Researcher: A methionine juts from a helix at the binding site of our target, the small subunit of acetolactate synthase.

The target sequence is: MKQEFTISLFSESHIGILSRITLILTRRQINIESITASESAVPGVQMLTMVVRTTPEMVEKVARQIEKLVDVLKVFVHTSTEIICQEVALYKVTTRGLMSGSMSADIVRKYHARILEVTSEYTVVEKSGTRTEIKELLTLLEPCGVLQFVSSGRIAVTRQVKELNTYLKEMDEARRNMQEAVELYS

The starting minibinder is: HRVITINADTVEELRQQFEEVGREILADPSYSEEFIDIFFFFAEIILDQAEFLGRPEEPFRFLAQ

Backbone model:
């Protein structure tokens, strides 16, 4: 049965790594619903977070293939219950539509969204939340006249306490072992 | 067209700036009734937003035509 997975990976920055990762997924006809790339806490290491829908067996196959890529340091796969995740969305709506509706008072207090800019023609609203929460507000704003909607990719942290710290220690040990090998050879 | 910029360090200063700019807008016949309605409608929401979510670092801009 297909379900949603979050694939988090750490890689060295290298041109072409994203195309290789996406090729692994597209060959298996897995659509990438979201991808976010950012710098990690470790200098020279970037983090990619991908959202896919597939079977548990397939996501594990893909994760193992991605781990074999030269510049990939580690891959994690999580279900939605194992993570806390957020996205950021921007809604550009008609100002007249927003004023004539009854939901403008709800934007801040009920939906925890904020107004970023108001012009006579459009108003820009920002919301952080889960995809479901973001879509809920989008649906409520549609009668007002949505001129533009954009959302970020997923960012996520695990509910586990030690996973990142343990991984960073393992990376430091691996780097130290490589330096010892080089010194032994010189 | 004109750009009205609202920016303040505290919520109380933000309120005072909205009130001051509001008086200027009402006194100037070049502003349309539509723009006046927009300005005062959103002033209350933006003040509530600042109290509830924190005031933004960037100024609020209103574009009048």
């Amino acid at each position: 049965m297909k379900q949603e997975f979050t694939i988090s990976l750490f890689s060295e920055s290298h041109i072409g790594i994203l195309s290789r990762i996406t090729l692994i997924l597209t060959r298996r006809q897995i659509n990438i619903e979201s991808i976010t790339a950012s710098e990690s806490a470790v200098p020279g290491v970037q983090m990619l977070t991908m959202v896919v829908r597939t079977t548990p067996e397939m996501v594990e196959k893909v994760a193992r293939q991605i781990e074999k890529l030269v510049d990939v340091l580690k891959v994690f796969v999580h279900t939605s219950t194992e993570i806390i995740c957020q996205e950021v969305a921007l809604y550009k709506v008609t100002t007249r539509g927003l004023m004539s509706g009854s939901m403008s008072a709800d934007i801040v207090r009920k939906y925890h969204a904020r107004i970023l800019e108001v012009t006579s023609e459009y108003t820009v609203v920002e919301k952080s939340g889960t995809r479901t929460e973001i879509k809920e507000l989008l649906t409520l704003l549609e009668p007002c006249g949505v001129l533009q909607f954009v959302s970020s990719g997923r960012i996520a942290v695990t509910r586990q306490v030690k996973e990142l710290n343990t991984y960073l220690k393992e990376m430091d040990e691996a780097r130290r072992n490589m330096q010892e090998a080089v010194e032994l050879y010189s | 067209h004109r750009v009205i910029t609202i920016n303040a360090d505290t919520v109380e200063e933000l309120r005072q700036q909205f009130e001051e700019v509001g008086r200027e807008i009402l006194a100037d016949p070049s502003y349309s009734e539509e723009f006046i309605d927009i300005f005062f409608f959103f002033a209350e929401i933006i003040l509530d937003q600042a109290e509830f979510l924190g005031r933004p670092e960037e100024p609020f801009r209103f574009l009048a035509q």

How do they meet?

Modeller: Every structure and binding effect here comes from computation rather than measurement. The binder's second helix lays Ile38, Phe41 and Phe42 against that methionine, target Met99. Its second strand lies near the target strand running from Arg114 to Val118.

Researcher: Take binder Glu34 to Asp with Phe60 to Met. Does predicted binding drop?

Modeller: No, it holds steady. Asp34, on the helix, keeps the salt bridge to target Arg96. On the strand, Met60 rests against target Leu116, which Phe60 only grazes, but without evident benefit. The start remains our working design.

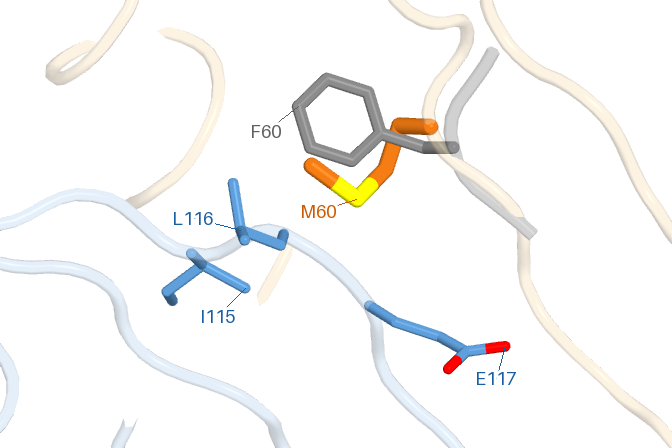
Binder Phe60 to Met beside target Ile115, Leu116 and Glu117, with the old side chain gray, the new one orange and target residues blue. The close-ups each come from a single predicted structure, whose polar contacts are dashed; a bond that most other predictions lack is treated as absent in the text.

Researcher: Would Phe52 to Tyr strengthen the binder's grip?

Modeller: No, modelled binding stays roughly where it was. This helix position keeps touching target Val108 and His112, adding a hydrogen bond to the histidine but losing target Arg109. Those changes may cancel, and Phe52 stays.

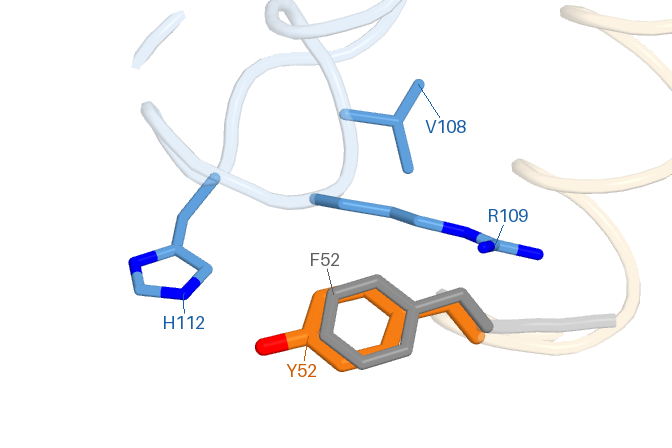
Binder Phe52 to Tyr, with target Val108, Arg109 and His112.

Researcher: With Arg61 to Val, should we expect the binder to improve?

Modeller: No, expect no meaningful change. Either strand residue only brushes target Glu117 and Val118, so little seems to be at stake in this design. Arg61 is retained.

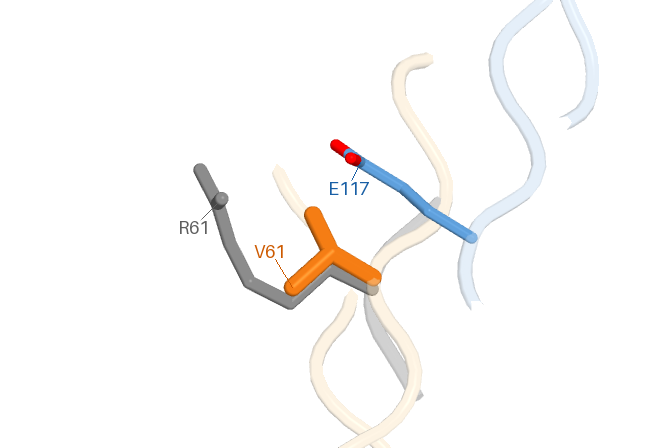
Binder Arg61 to Val beside target Glu117.

Researcher: True or false: Phe42 to Met with Ile45 to Val weakens the binder.

Modeller: False; predicted binding barely shifts. Met42 keeps the ring's contacts with target Leu98, Ile115 and Val118 but gives up Thr95, Met99 and Thr123. Along the helix, Val45 meets target Val108 instead of Ser104 and Ile115. New contacts elsewhere, including a salt bridge from binder Arg61 to target Glu117, may compensate. Neither replacement is kept.

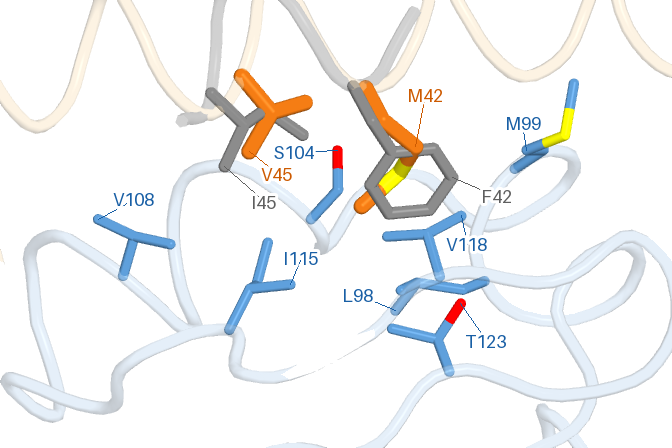
Binder Phe42 to Met and Ile45 to Val among target Leu98, Met99, Ser104, Val108, Ile115, Val118 and Thr123.

Researcher: How would you describe the impact of Gln49 to Tyr with Phe62 to Glu?

Modeller: Negative, the prediction says. In the working design, Gln49 on the helix hydrogen-bonds to the backbone of target Ile115, and Phe62 on the strand covers target Val118. Neither new residue can be placed reliably, so the contacts cannot explain the decline. Both are set aside.

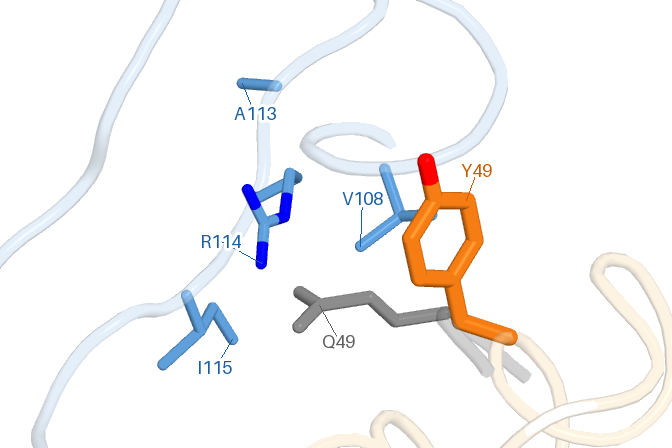
Binder Gln49 to Tyr, with target Val108, Ala113, Arg114 and Ile115.

Researcher: Is binding worse or better with Glu58 to Gly and Leu63 to Ser?

Modeller: Far better, as computed. Glu58, in the binder's loop, has no stable partner, whereas the Gly58 backbone hydrogen-bonds to target Arg114. On the strand, Ser63 keeps leucine's contact with target Thr119, hydrogen-bonds to Glu117 and pairs backbones with Val118. Binder Arg61 also gains a backbone bond to target Leu116. Glycine's flexibility may help the strands join, though neither replacement can be credited alone. Both enter the working design.

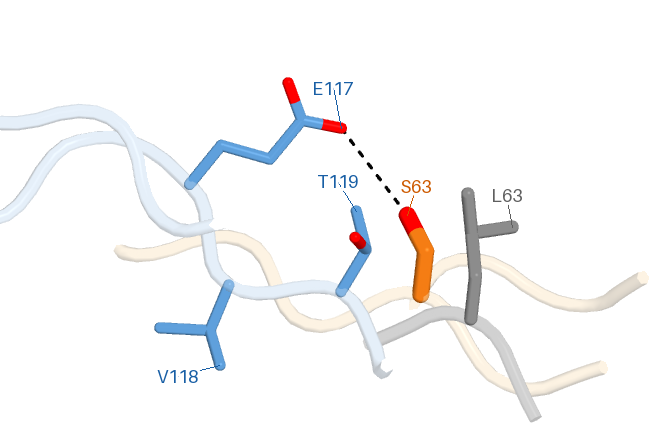
Binder Leu63 to Ser beside target Glu117, Val118 and Thr119.

Researcher: Judge Phe52 to Asp with Ser63 to Ile: does binding drop?

Modeller: No, it is predicted to climb. Where Phe52 leans on target Arg109, Asp52 offers an opposite charge and forms a salt bridge. Ile63 trades serine's hydrogen bond to target Glu117 for packing against it, while keeping the Thr119 contact and the backbone bond to Val118. The serine hydroxyl therefore looks dispensable. Both replacements carry forward, their separate shares unknown.

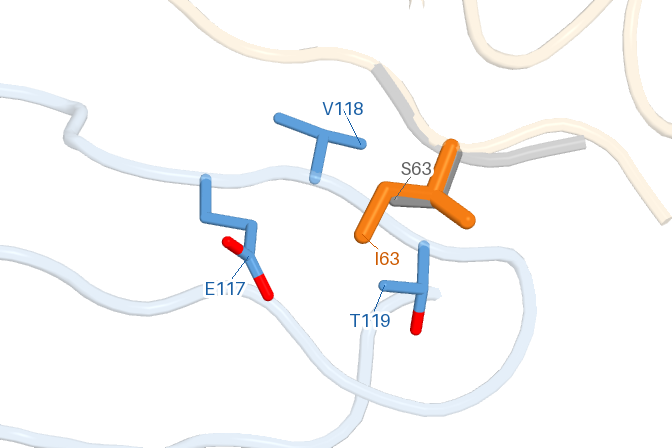
Binder Ser63 to Ile, with target Glu117, Val118 and Thr119.

Researcher: Would Phe62 to Tyr tighten the binder's hold?

Modeller: No, it weakens the predicted grip. The ring still lies on target Val118 and now reaches Thr119, but binder Asp48 and Gln49 lose touch with target Arg109. Perhaps accommodating the hydroxyl shifts how the helix sits. Phe62 stays.

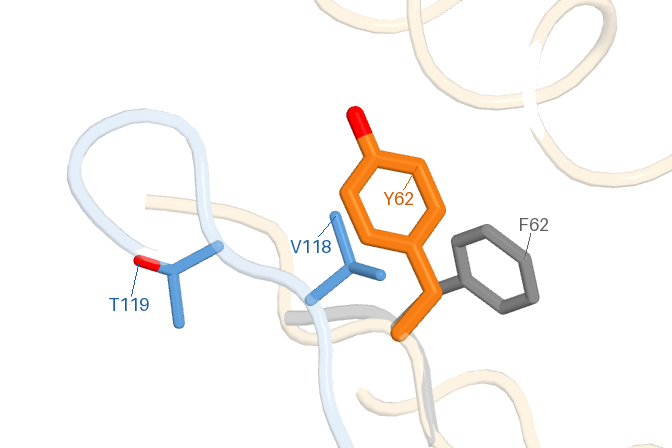
Binder Phe62 to Tyr beside target Val118 and Thr119.

Researcher: If we introduce Phe41 to Trp, should we expect improvement?

Modeller: No, expect about the same binding. The larger ring extends from target Met99 to Leu98 and Ser104, while binder Asp48 loses its salt bridge to target Arg109. That loss may offset the extra packing, and the working design is unchanged.

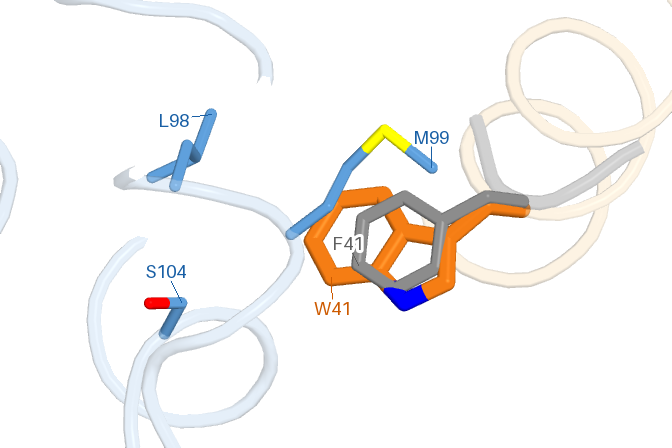
Binder Phe41 to Trp, with target Leu98, Met99 and Ser104.

Researcher: True or false: Glu34 to Asn with Arg61 to Pro makes a weaker binder.

Modeller: True, it is predicted to be weaker. Neutral Asn34 reduces the salt bridge with target Arg96 to a hydrogen bond. Pro61 keeps the backbone bond to target Val118 but loses the one to Leu116, along with the salt bridge to Glu117. Proline lacks a backbone amide hydrogen, which plausibly hurts strand pairing, although either replacement could contribute. Neither is kept.

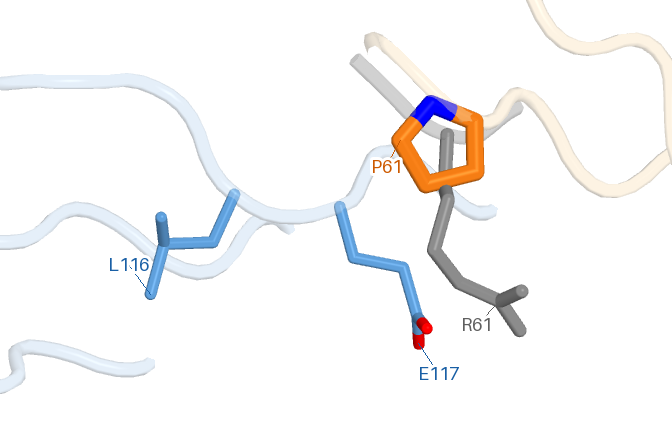
Binder Arg61 to Pro beside target Leu116 and Glu117.

Researcher: What impact do Phe41 to Ile and Phe42 to Leu have together?

Modeller: Strongly negative, by the prediction. Ile41 still meets target Met99, but Leu42 reaches only Met99 and Val118, abandoning Thr95, Leu98, Ile115 and Thr123. Some contacts with target Arg109 go too. Since the earlier Met42 design holds steady, reach into this hydrophobic patch may matter more than aromaticity, though position 42 never changes alone. Both phenylalanines remain.

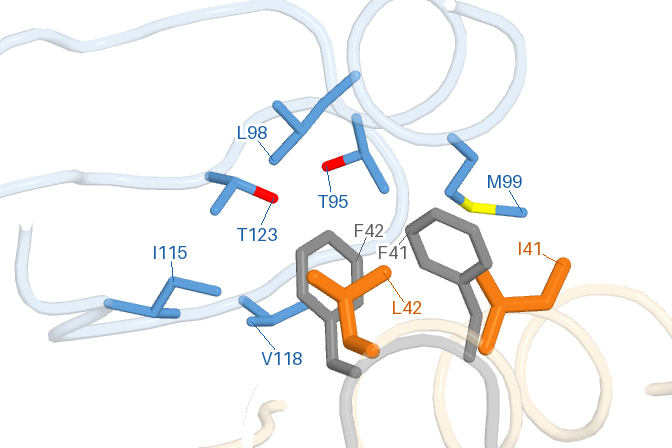
Binder Phe41 to Ile and Phe42 to Leu among target Thr95, Leu98, Met99, Ile115, Val118 and Thr123.

Researcher: Is binding worse or better with Ile45 to Phe and Gln65 to Tyr?

Modeller: Worse, as modelled. Phe45 adds target Val108 and Ile115 to isoleucine's contact with Ala105. At the binder's tip, Tyr65 rests on target Thr119, whereas Gln65 just skims Ser120. However, binder Asp48 and Gln49 stop packing against target Arg109, so the added bulk may displace the helix. The pair is dropped.

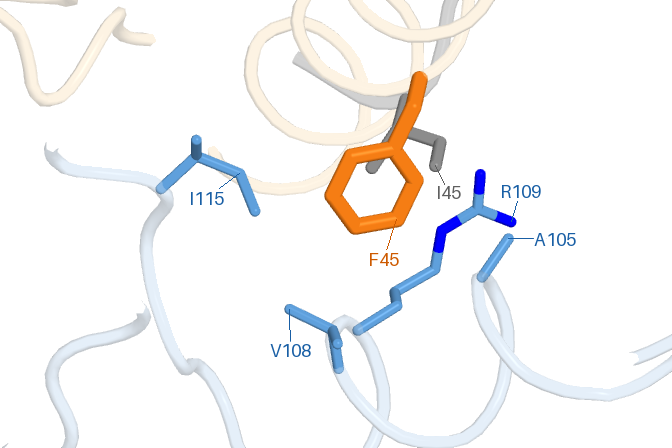
Binder Ile45 to Phe, with target Ala105, Val108, Arg109 and Ile115.

Researcher: Consider Phe60 to Thr. Does binding fall?

Modeller: No, computed binding rises. Phe60 hardly engages target Ile115 or Leu116, while Thr60 nestles against Ile115 and hydrogen-bonds to its backbone. Small, polar and comfortable in strands, threonine seems suited to this strand edge. The loop's backbone bond to target Arg114 moves from binder Glu57 to Pro59, and binder Asp48 loses its salt bridge. Thr60 joins the working design.

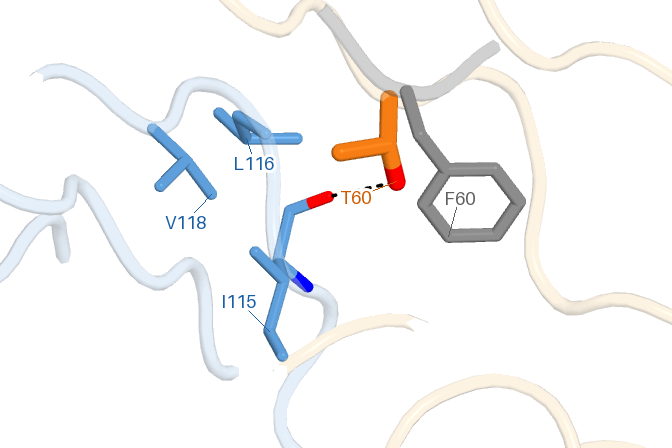
Binder Phe60 to Thr beside target Ile115, Leu116 and Val118.

Researcher: Would Glu34 to Asp with Phe62 to Asn strengthen the grip?

Modeller: No, the predicted grip weakens greatly. Glu34 now merely brushes target Ser120, and Asp34 gains a salt bridge to target Arg96. Asn62, however, swaps ring packing on target Val118 for a backbone bond, while binder Thr60 loses target Ile115 and binder Pro59 its bond to Arg114. The ring may help seat the strand, although this pair does not isolate it. Neither replacement stays.

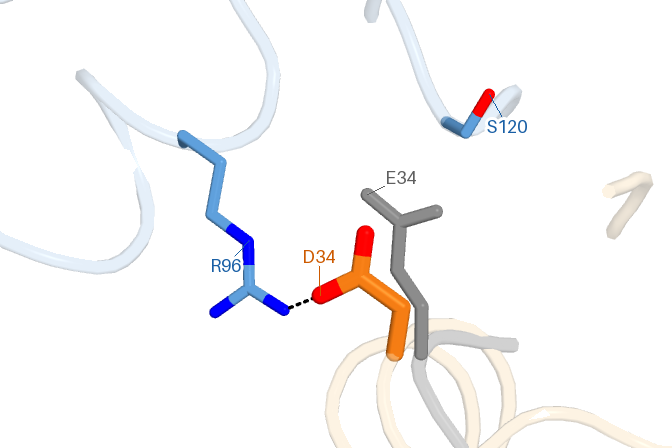
Binder Glu34 to Asp, with target Arg96 and Ser120.

Researcher: If we combine Glu34 to Asp with Ile46 to Arg, should the binder improve?

Modeller: No, expect no real change. Asp34 again pairs with target Arg96, but on the helix Arg46 largely gives up isoleucine's packing against target Ile115, and binder Pro59 loses its bond to target Arg114. Gains and losses may balance, and the working design stands.

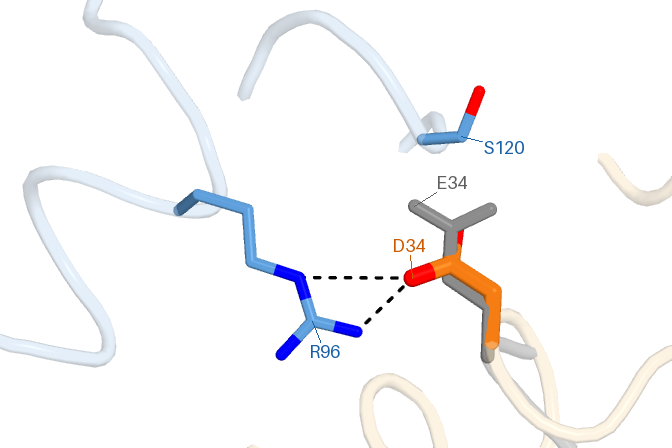
Binder Glu34 to Asp beside target Arg96 and Ser120.

Researcher: Which design ranks best overall?

Modeller: The one carrying Phe52 to Asp, Glu58 to Gly, Phe60 to Thr and Leu63 to Ile. It is predicted to bind far better than the start, with a confidently modelled interface.

Its sequence is: HRVITINADTVEELRQQFEEVGREILADPSYSEEFIDIFFFFAEIILDQAEDLGRPEGPTRFIAQ

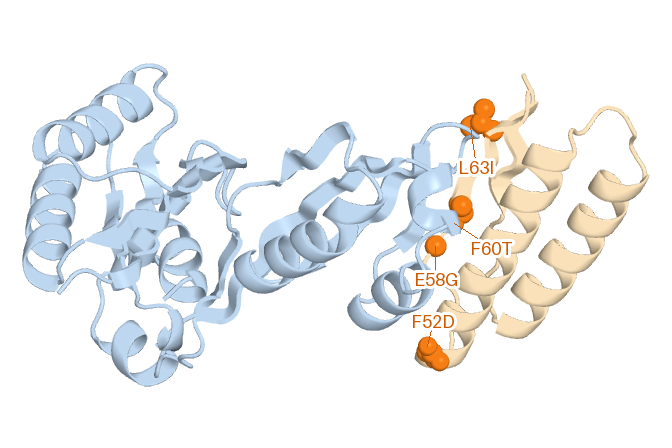
The whole final complex, with the target pale blue, the binder pale orange and side chains that differ from the start as orange spheres.

Researcher: What does this target want from a binder?

Modeller: The predictions favor a binder strand paired with the backbone of target Leu116 and Val118. That strand does best with a small hydrogen-bonding threonine at 60 and phenylalanine at 62, where even tyrosine fares worse. Binder Gly58 in the loop, Arg61 opposite target Glu117 and Ile63 against target Thr119 complete the arrangement, though their support comes from paired replacements.

On the binder's helix, they favor a far-reaching hydrophobic side chain at 42 for target Leu98, Ile115 and Val118, nonpolar neighbors over target Met99 and, tentatively, an acid at 52 facing target Arg109. They discourage proline at binder position 61, polar substitutes at 62, branched aliphatic residues at 41 and 42 together, and bulky rings at 45 and 65 together.